Client: The target is a UPF0149 family protein from Endonucleobacter.

Target sequence: MSGNQSNESNVSFNELANMLAKINCSHCPSEIQGTLCGQLSAGLRFSATQWLQYASCMLDDKNLNNNCKSLISRLYTVTLEQLEDPDFPIALMLPDDNKAIQLRTEALGIWCQSFLSGFGEGQVKEPLNDDIKEVLQDFSNIAQIENSINESENAERDLLEVYEYVRAALVSMFFEINHHQKLDLAVLDTLH

Starting binder: MRPFSKVDQYTLEEAEEAVEKYMDEFFERLRKVISPGEEPSEAVKKTERLFDKLLEKIREEMAQ

Predicted structure:
């Protein structure tokens, strides 16, 4: 038996949505992961306590029970691991593909808007290059496209293509801003 | 000291392979939904440019 079975498992949209419903929270899982991805991409890193405090504030100062705290903490760890994973396994936290197109399109917009909010908190030290600025502008536009996709003759295909653009932009931006930080840590670990 | 050790170069090589794999998987999924004669959308074109630029940056760092 390998130790990987005891490692943190992924956090699904439904798992987080169910927990939020139990604490009477109307916030969307897409908002939480989007904000976190924006923060992490901008180089922000939180202690477990800091992340739980931020999440509580984001969720209208709800008192989080231990099960909710565990899930939200796992979201942080898994999301960062997935962004740093060379296989880029991260998936945007959206409703299942079998849900109505309107719900999924709305969630993607929420995800992008939340990303922008979280990214803005990071105060990136270097001037943003034109490629990053374009991605941020695109996320802003996508946050407002619900009617355009929902009115499209090929709404499912349009959503898939925009989803994959957002996902590719996320991993590209994370790498561009954060890869030197990861390389520095790897070098330090090998000095022993 | 060199800018990149053997360990640092291995990490960049992992990233290059991952981006290439991601691009292959992306285009494989698209072939299932885009007709052969159809013009790619702006989203698809931008996605391809993002991957190309990311590969270029990784390869430039590997050469330094």
């Amino acid at each position: 038996m390998s130790g990987n079975q005891s490692n943190e498992s992924n956090v699904s949209f439904n798992e987080l949505a169910n927990m939020l419903a139990k604490i009477n929270c109307s916030h969307c899982p897409s908002e939480i992961q989007g904000t976190l991805c924006g923060q992490l991409s901008a180089g922000l890193r939180f202690s477990a306590t800091q992340w739980l405090q931020y999440a509580s504030c984001m969720l209208d100062d709800k008192n989080l029970n231990n099960n909710c705290k565990s899930l939200i903490s796992r979201l942080y760890t898994v999301t960062l691991e997935q962004l740093e994973d060379p296989d880029f396994p991260i998936a945007l936290m959206l409703p299942d593909d079998n849900k109505a197109i309107q719900l999924r399109t709305e969630a993607l917009g929420i995800w992008c808007q939340s990303f922008l909010s979280g990214f803005g908190e990071g105060q990136v030290k270097e001037p943003l290059n034109d490629d990053i600025k374009e991605v941020l502008q695109d996320f802003s536009n996508i946050a407002q496209i619900e009617n355009s996709i929902n009115e499209s003759e090929n709404a499912e295909r349009d959503l898939l293509e925009v989803y994959e653009y957002v996902r590719a932009a996320l991993v590209s931006m994370f790498f561009e801003i954060n890869h030197h930080q990861k390389l520095d840590l790897a070098v330090l670990d090998t000095l022993h | 000291m060199r800018p990149f050790s053997k360990v640092d170069q291995y990490t960049l090589e992992e990233a290059e392979e991952a981006v290439e794999k991601y691009m292959d998987e992306f285009f494989e999924r698209l072939r299932k939904v885009i007709s052969p004669g159809e013009e790619p959308s702006e989203a698809v074109k931008k996605t391809e440019r993002l991957f190309d630029k990311l590969l270029e940056k990784i390869r430039e760092e590997m050469a330094q």

Consultant: All structures and binding effects here are computed rather than measured, so they may be mistaken.

Client: What happens if the binder takes V to A at position 33 and E to L at position 38?

Consultant: V33, in the first helix, packs against the target's R157, and the loop residue E38 forms a salt bridge with it. The variant comes out far behind in the prediction, so the starting design remains the reference. The binder shifts, A33 only grazes the target's L160, and L38 meets R157 with no compensating charge. Either loss could be responsible.

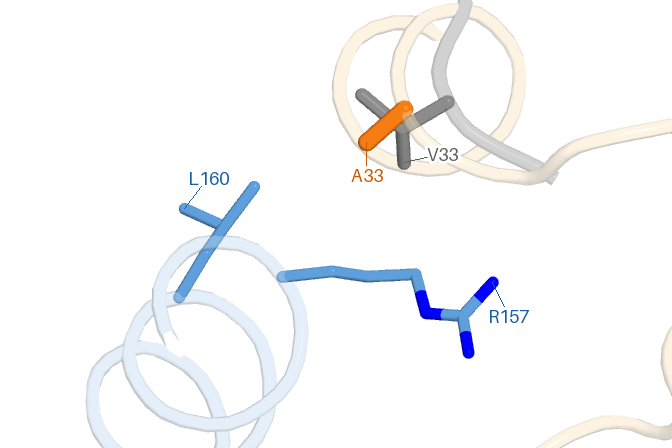
V to A at position 33 near the target's R157 and L160, with the old side chain gray, the new one orange and target residues blue. Only one of the repeated predictions is pictured each time, with dashes for its possible hydrogen bonds; some don't hold up in repeat predictions, and the text doesn't count them.

Client: What about E to D at position 14?

Consultant: E14, in the first helix, rests against the target's P86. The prediction is about level, and the reference stays. The shorter D14 still reaches P86, so the extra length appears unnecessary.

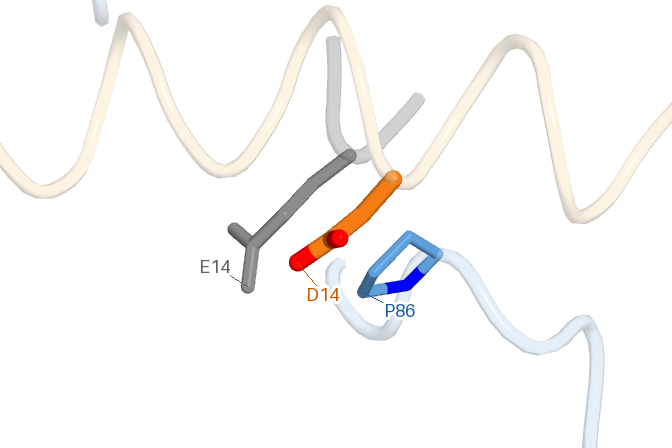
E to D at position 14, beside the target's P86.

Client: And F to Y at position 26 with I to R at position 34?

Consultant: F26, in the first helix, lies against the target's E164, while I34, in the connecting loop, just brushes R157. This pair comes out ahead in the prediction and becomes the reference. Y26 keeps the packing. R34 lies along R157, despite their like charges, and forms a salt bridge with the target's E161. That bridge may help, though the mutations cannot be credited separately.

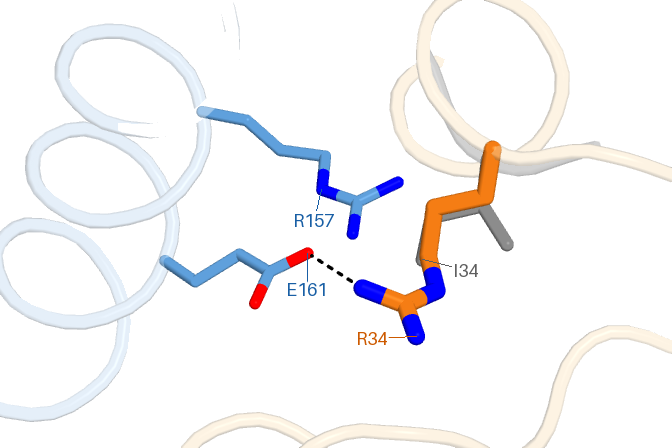
I to R at position 34, with the target's R157 and E161.

Client: How does A to L at position 18 fare with E to S at position 61?

Consultant: A18, in the first helix, sits against the target's F88. E61, in the second, hydrogen-bonds to the target's H179 and H180. The prediction puts this variant far behind, and it is dropped. L18 meets P86 and F175 instead, S61 has no lasting contact, and as the binder shifts, its Y22 loses hydrogen bonds to E164 and R167. Leucine's bulk may displace the helix, or serine may be too short.

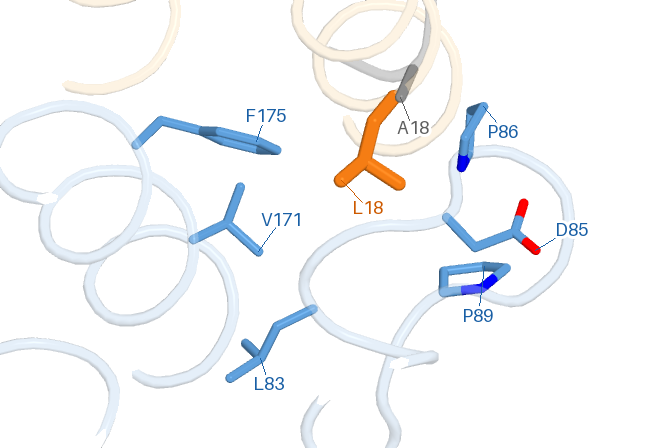
A to L at position 18, with the old binder overlaid on the new pose, near the target's P86, V171 and F175.

Client: Suppose we take S to T at position 41 and E to R at position 61?

Consultant: The loop residue S41 hydrogen-bonds to the target's E161, and E61 holds the two histidines. The variant comes out ahead in the prediction, so both mutations carry forward. T41 keeps its bond, and R61 reaches the target's L183. In a shifted pose, the binder's Y10 and A15 meet F175, and its K21 pairs with D87. The benefit could come from either mutation through this repositioning.

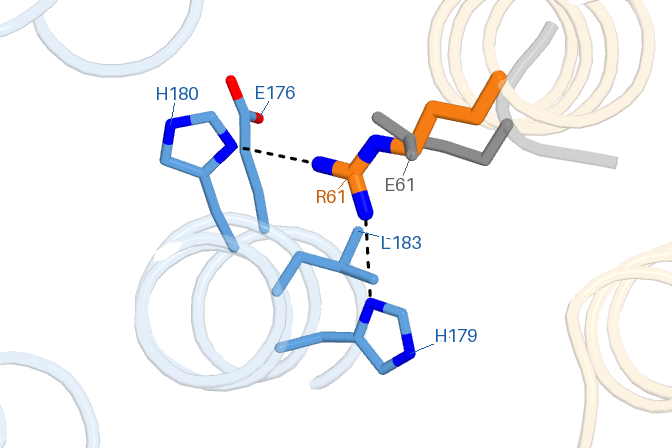
E to R at position 61, among the target's E176, H179, H180 and L183.

Client: What does Y to N at position 26 do?

Consultant: Y26 packs against the target's E164. With asparagine, the design falls far behind in the prediction, so tyrosine stays. N26 hydrogen-bonds to E164, but the binder's Y22 loses its bond to the backbone of A168 and its packing on V171. A small polar group probably cannot replace the ring's broad surface.

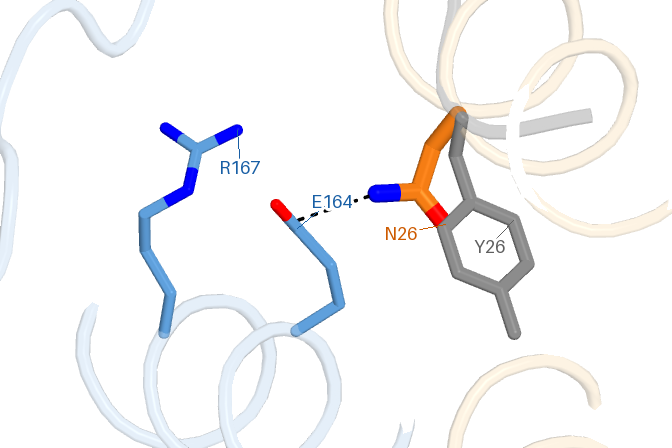
Y to N at position 26, with the target's E164 and R167.

Client: How about R to K at position 2 and L to F at position 50?

Consultant: R2, in the N-terminal tail, has no stable target contact. L50, in the second helix, nestles against the target's Y165, A168 and A169. This variant lands far behind in the prediction and is set aside. K2 also stays clear of the target, while F50 trades the alanines for V135 and the binder moves. I suspect the rigid ring fits poorly, although it is not tested alone.

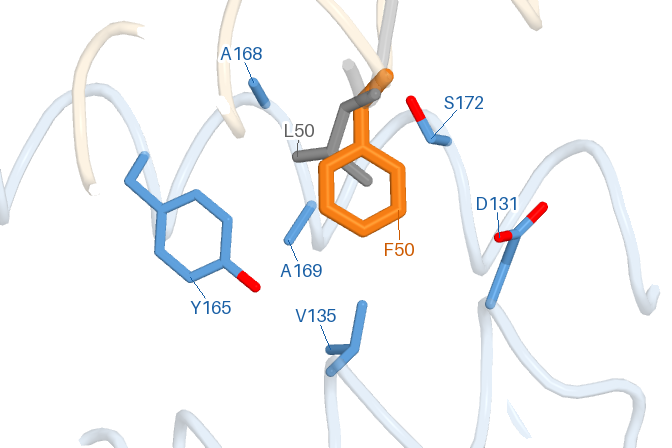
L to F at position 50, near the target's V135, Y165, A168 and A169.

Client: And E to Y at position 38?

Consultant: E38 makes the salt bridge with the target's R157. The variant comes out behind in the prediction, and E38 is kept. Y38 packs on R157 and hydrogen-bonds to E161, but the binder's V33 loses its hold on R157. Together with the earlier leucine, this suggests that the negative charge matters.

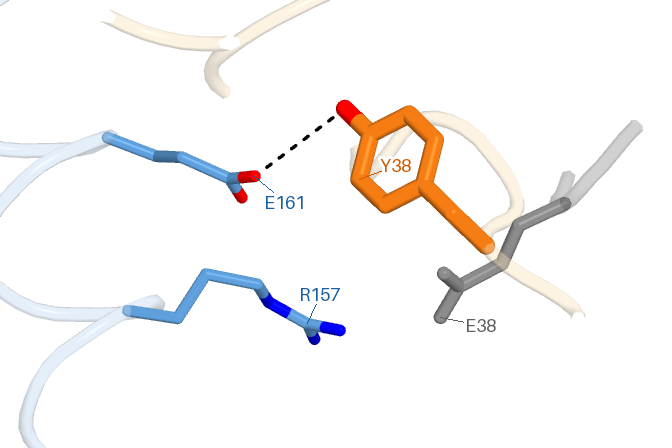
E to Y at position 38, beside the target's R157 and E161.

Client: What about R to K at position 34?

Consultant: R34 lies along the target's R157 and pairs with E161. Lysine comes out behind in the prediction, leaving arginine in place. K34 keeps the salt bridge but not the packing, and the pose shifts. Charge alone seems insufficient, perhaps because arginine's flat tip offers more contact surface.

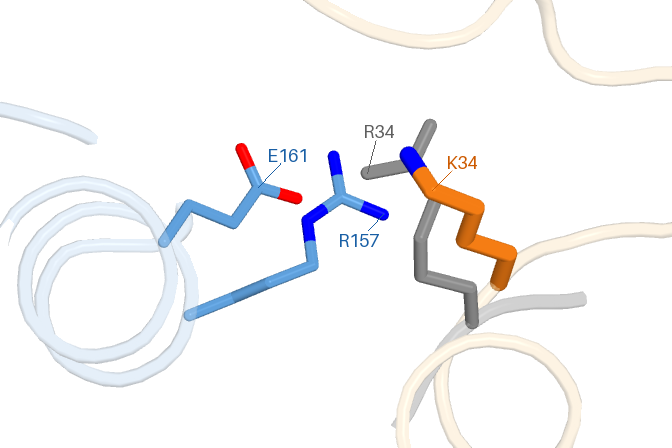
R to K at position 34, with the target's R157 and E161.

Client: What follows from R to Y at position 29 with T to S at position 47?

Consultant: R29, in the first helix, pairs with the target's E164 but sits near the positive R167. T47, in the second, lightly touches E164, Y165 and A168. The prediction hardly moves, and the reference stands. In a shifted pose, Y29 grazes the target's L160, and S47 skims E164 and Y165. Losing the attraction may be offset by losing the repulsion.

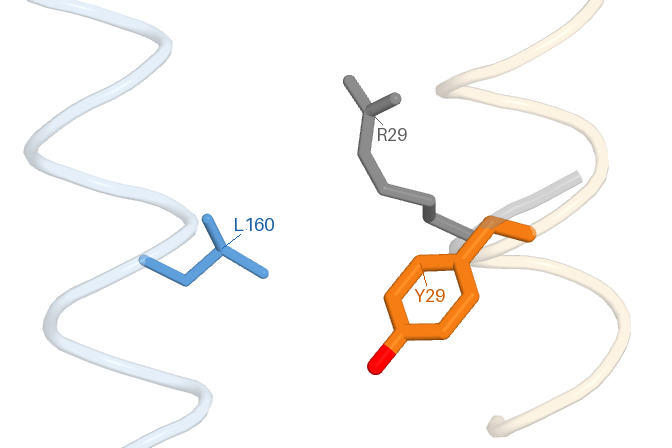
R to Y at position 29, with the old binder overlaid on the new pose, near the target's L160.

Client: And Y to W at position 26 with R to M at position 49?

Consultant: Y26 rests on the target's E164, and R49, in the second helix, forms a salt bridge with E134. The variant draws about even in the prediction, so neither mutation is adopted. W26 still covers E164, while M49 makes no persistent contact. Another aromatic ring seems acceptable, and the bridge looks dispensable, unless the effects cancel.

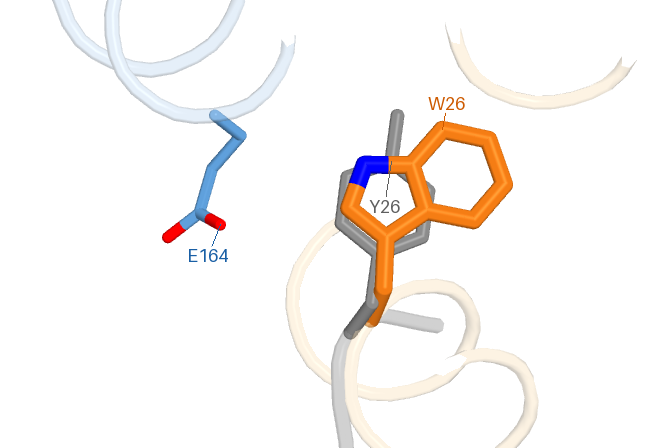
Y to W at position 26, against the target's E164.

Client: How does L to V at position 12 compare?

Consultant: L12, in the first helix, only brushes the target's H179. The predicted result is much the same, and the reference holds. V12 loses that touch, which probably contributes little.

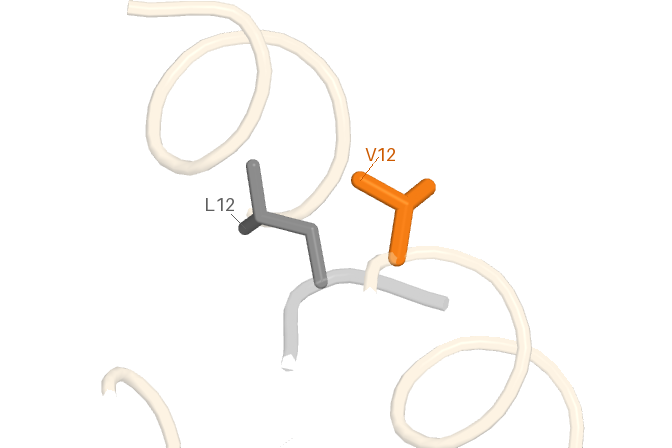
L to V at position 12, with the old binder overlaid on the new pose and no target residue close enough to draw.

Client: What about I to V at position 58?

Consultant: I58, in the second helix, packs against the target's F175. Valine comes out ahead in the prediction, making this the new reference. V58 still meets F175, and the binder's L54 gains contact with F88, though its K6 and V7 leave the target's E84. The smaller side chain may let the helix settle better against the phenylalanines.

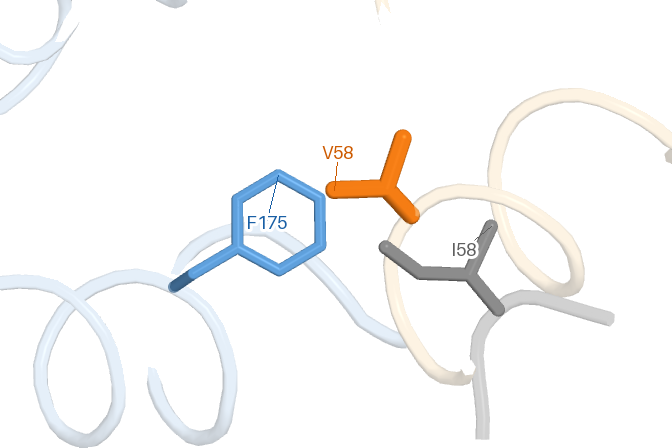
I to V at position 58, beside the target's F175.

Client: Suppose we combine Y to M at position 22 with T to I at position 47?

Consultant: Y22, in the first helix, packs on the target's F88, R167 and A168, hydrogen-bonding to R167 and the backbone of A168. T47 skims the target's helix from E161 to A168. The prediction places this variant behind, and it is dropped. M22 meets P86 and V171 without those bonds, I47 presses on E164 and Y165, and the binder's V19 and L54 leave F88. Losing tyrosine's ring and hydroxyl is a plausible cause, but isoleucine may contribute.

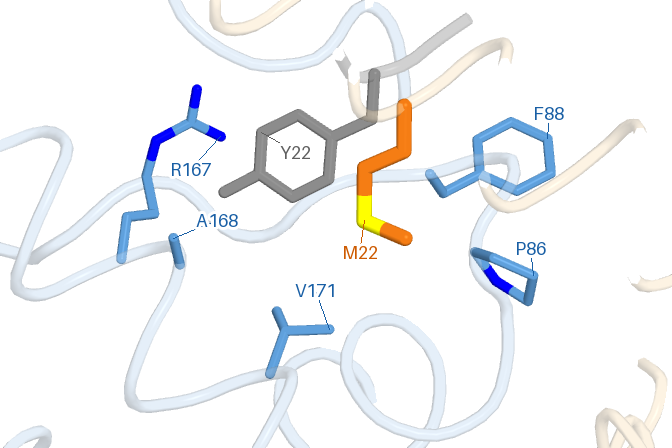
Y to M at position 22, among the target's P86, F88, R167, A168 and V171.

Client: And T to I at position 47 with V to I at position 58?

Consultant: T47 makes those light contacts, and V58 rests on the target's F175. This pair comes out far behind in the prediction, so the reference stays. I58 still meets F175 and I47 packs on E164, Y165 and A168, but the binder's Y22 loses F88 and its bond to the backbone of A168. Restoring I58 undoes an earlier gain, and I47 may add crowding.

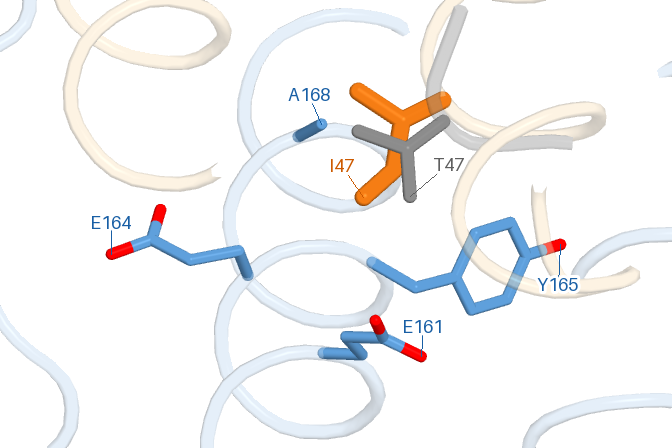
T to I at position 47, with the target's E161, E164, Y165 and A168.

Client: Which design is best overall?

Consultant: The one carrying Y26, R34, T41, V58 and R61. It comes out far ahead of the start in the prediction, with a confidently modelled interface.

Final binder: MRPFSKVDQYTLEEAEEAVEKYMDEYFERLRKVRSPGEEPTEAVKKTERLFDKLLEKVRERMAQ

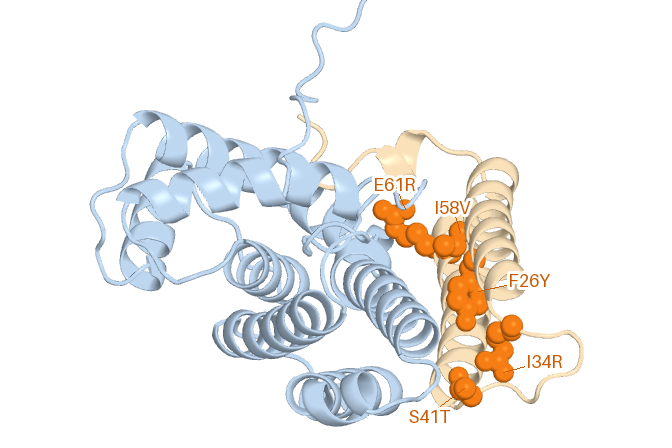
The whole final complex, with the target pale blue, the binder pale orange and side chains that differ from the start as orange spheres.

Client: So what does this target want from a binder?

Consultant: The predictions favor aromatic rings along the target's central helix: the binder's Y22, packing and hydrogen-bonding around R167 and A168, and a ring at position 26 over E164. They also favor moderate hydrophobic side chains, with L50 against the target's Y165, A168 and A169, V19 and L54 against F88, and V58 against F175.

In the binder's loop, they favor an acid at position 38 facing R157, with arginine at 34 and a hydroxyl at 41 facing E161. The binder's R61 lies against the target's F175, H179 and H180, though its own contribution is not isolated. Positions 12 and 14 tolerate conservative changes, and the salt bridges from 29 and 49 appear optional.

Avoid asparagine at 26, lysine at 34, isoleucine at 58 and losing the charge at 38. Extra bulk at 18, 47 or 50 and replacing Y22 also look unfavorable in the predictions, although that evidence comes only from paired mutations.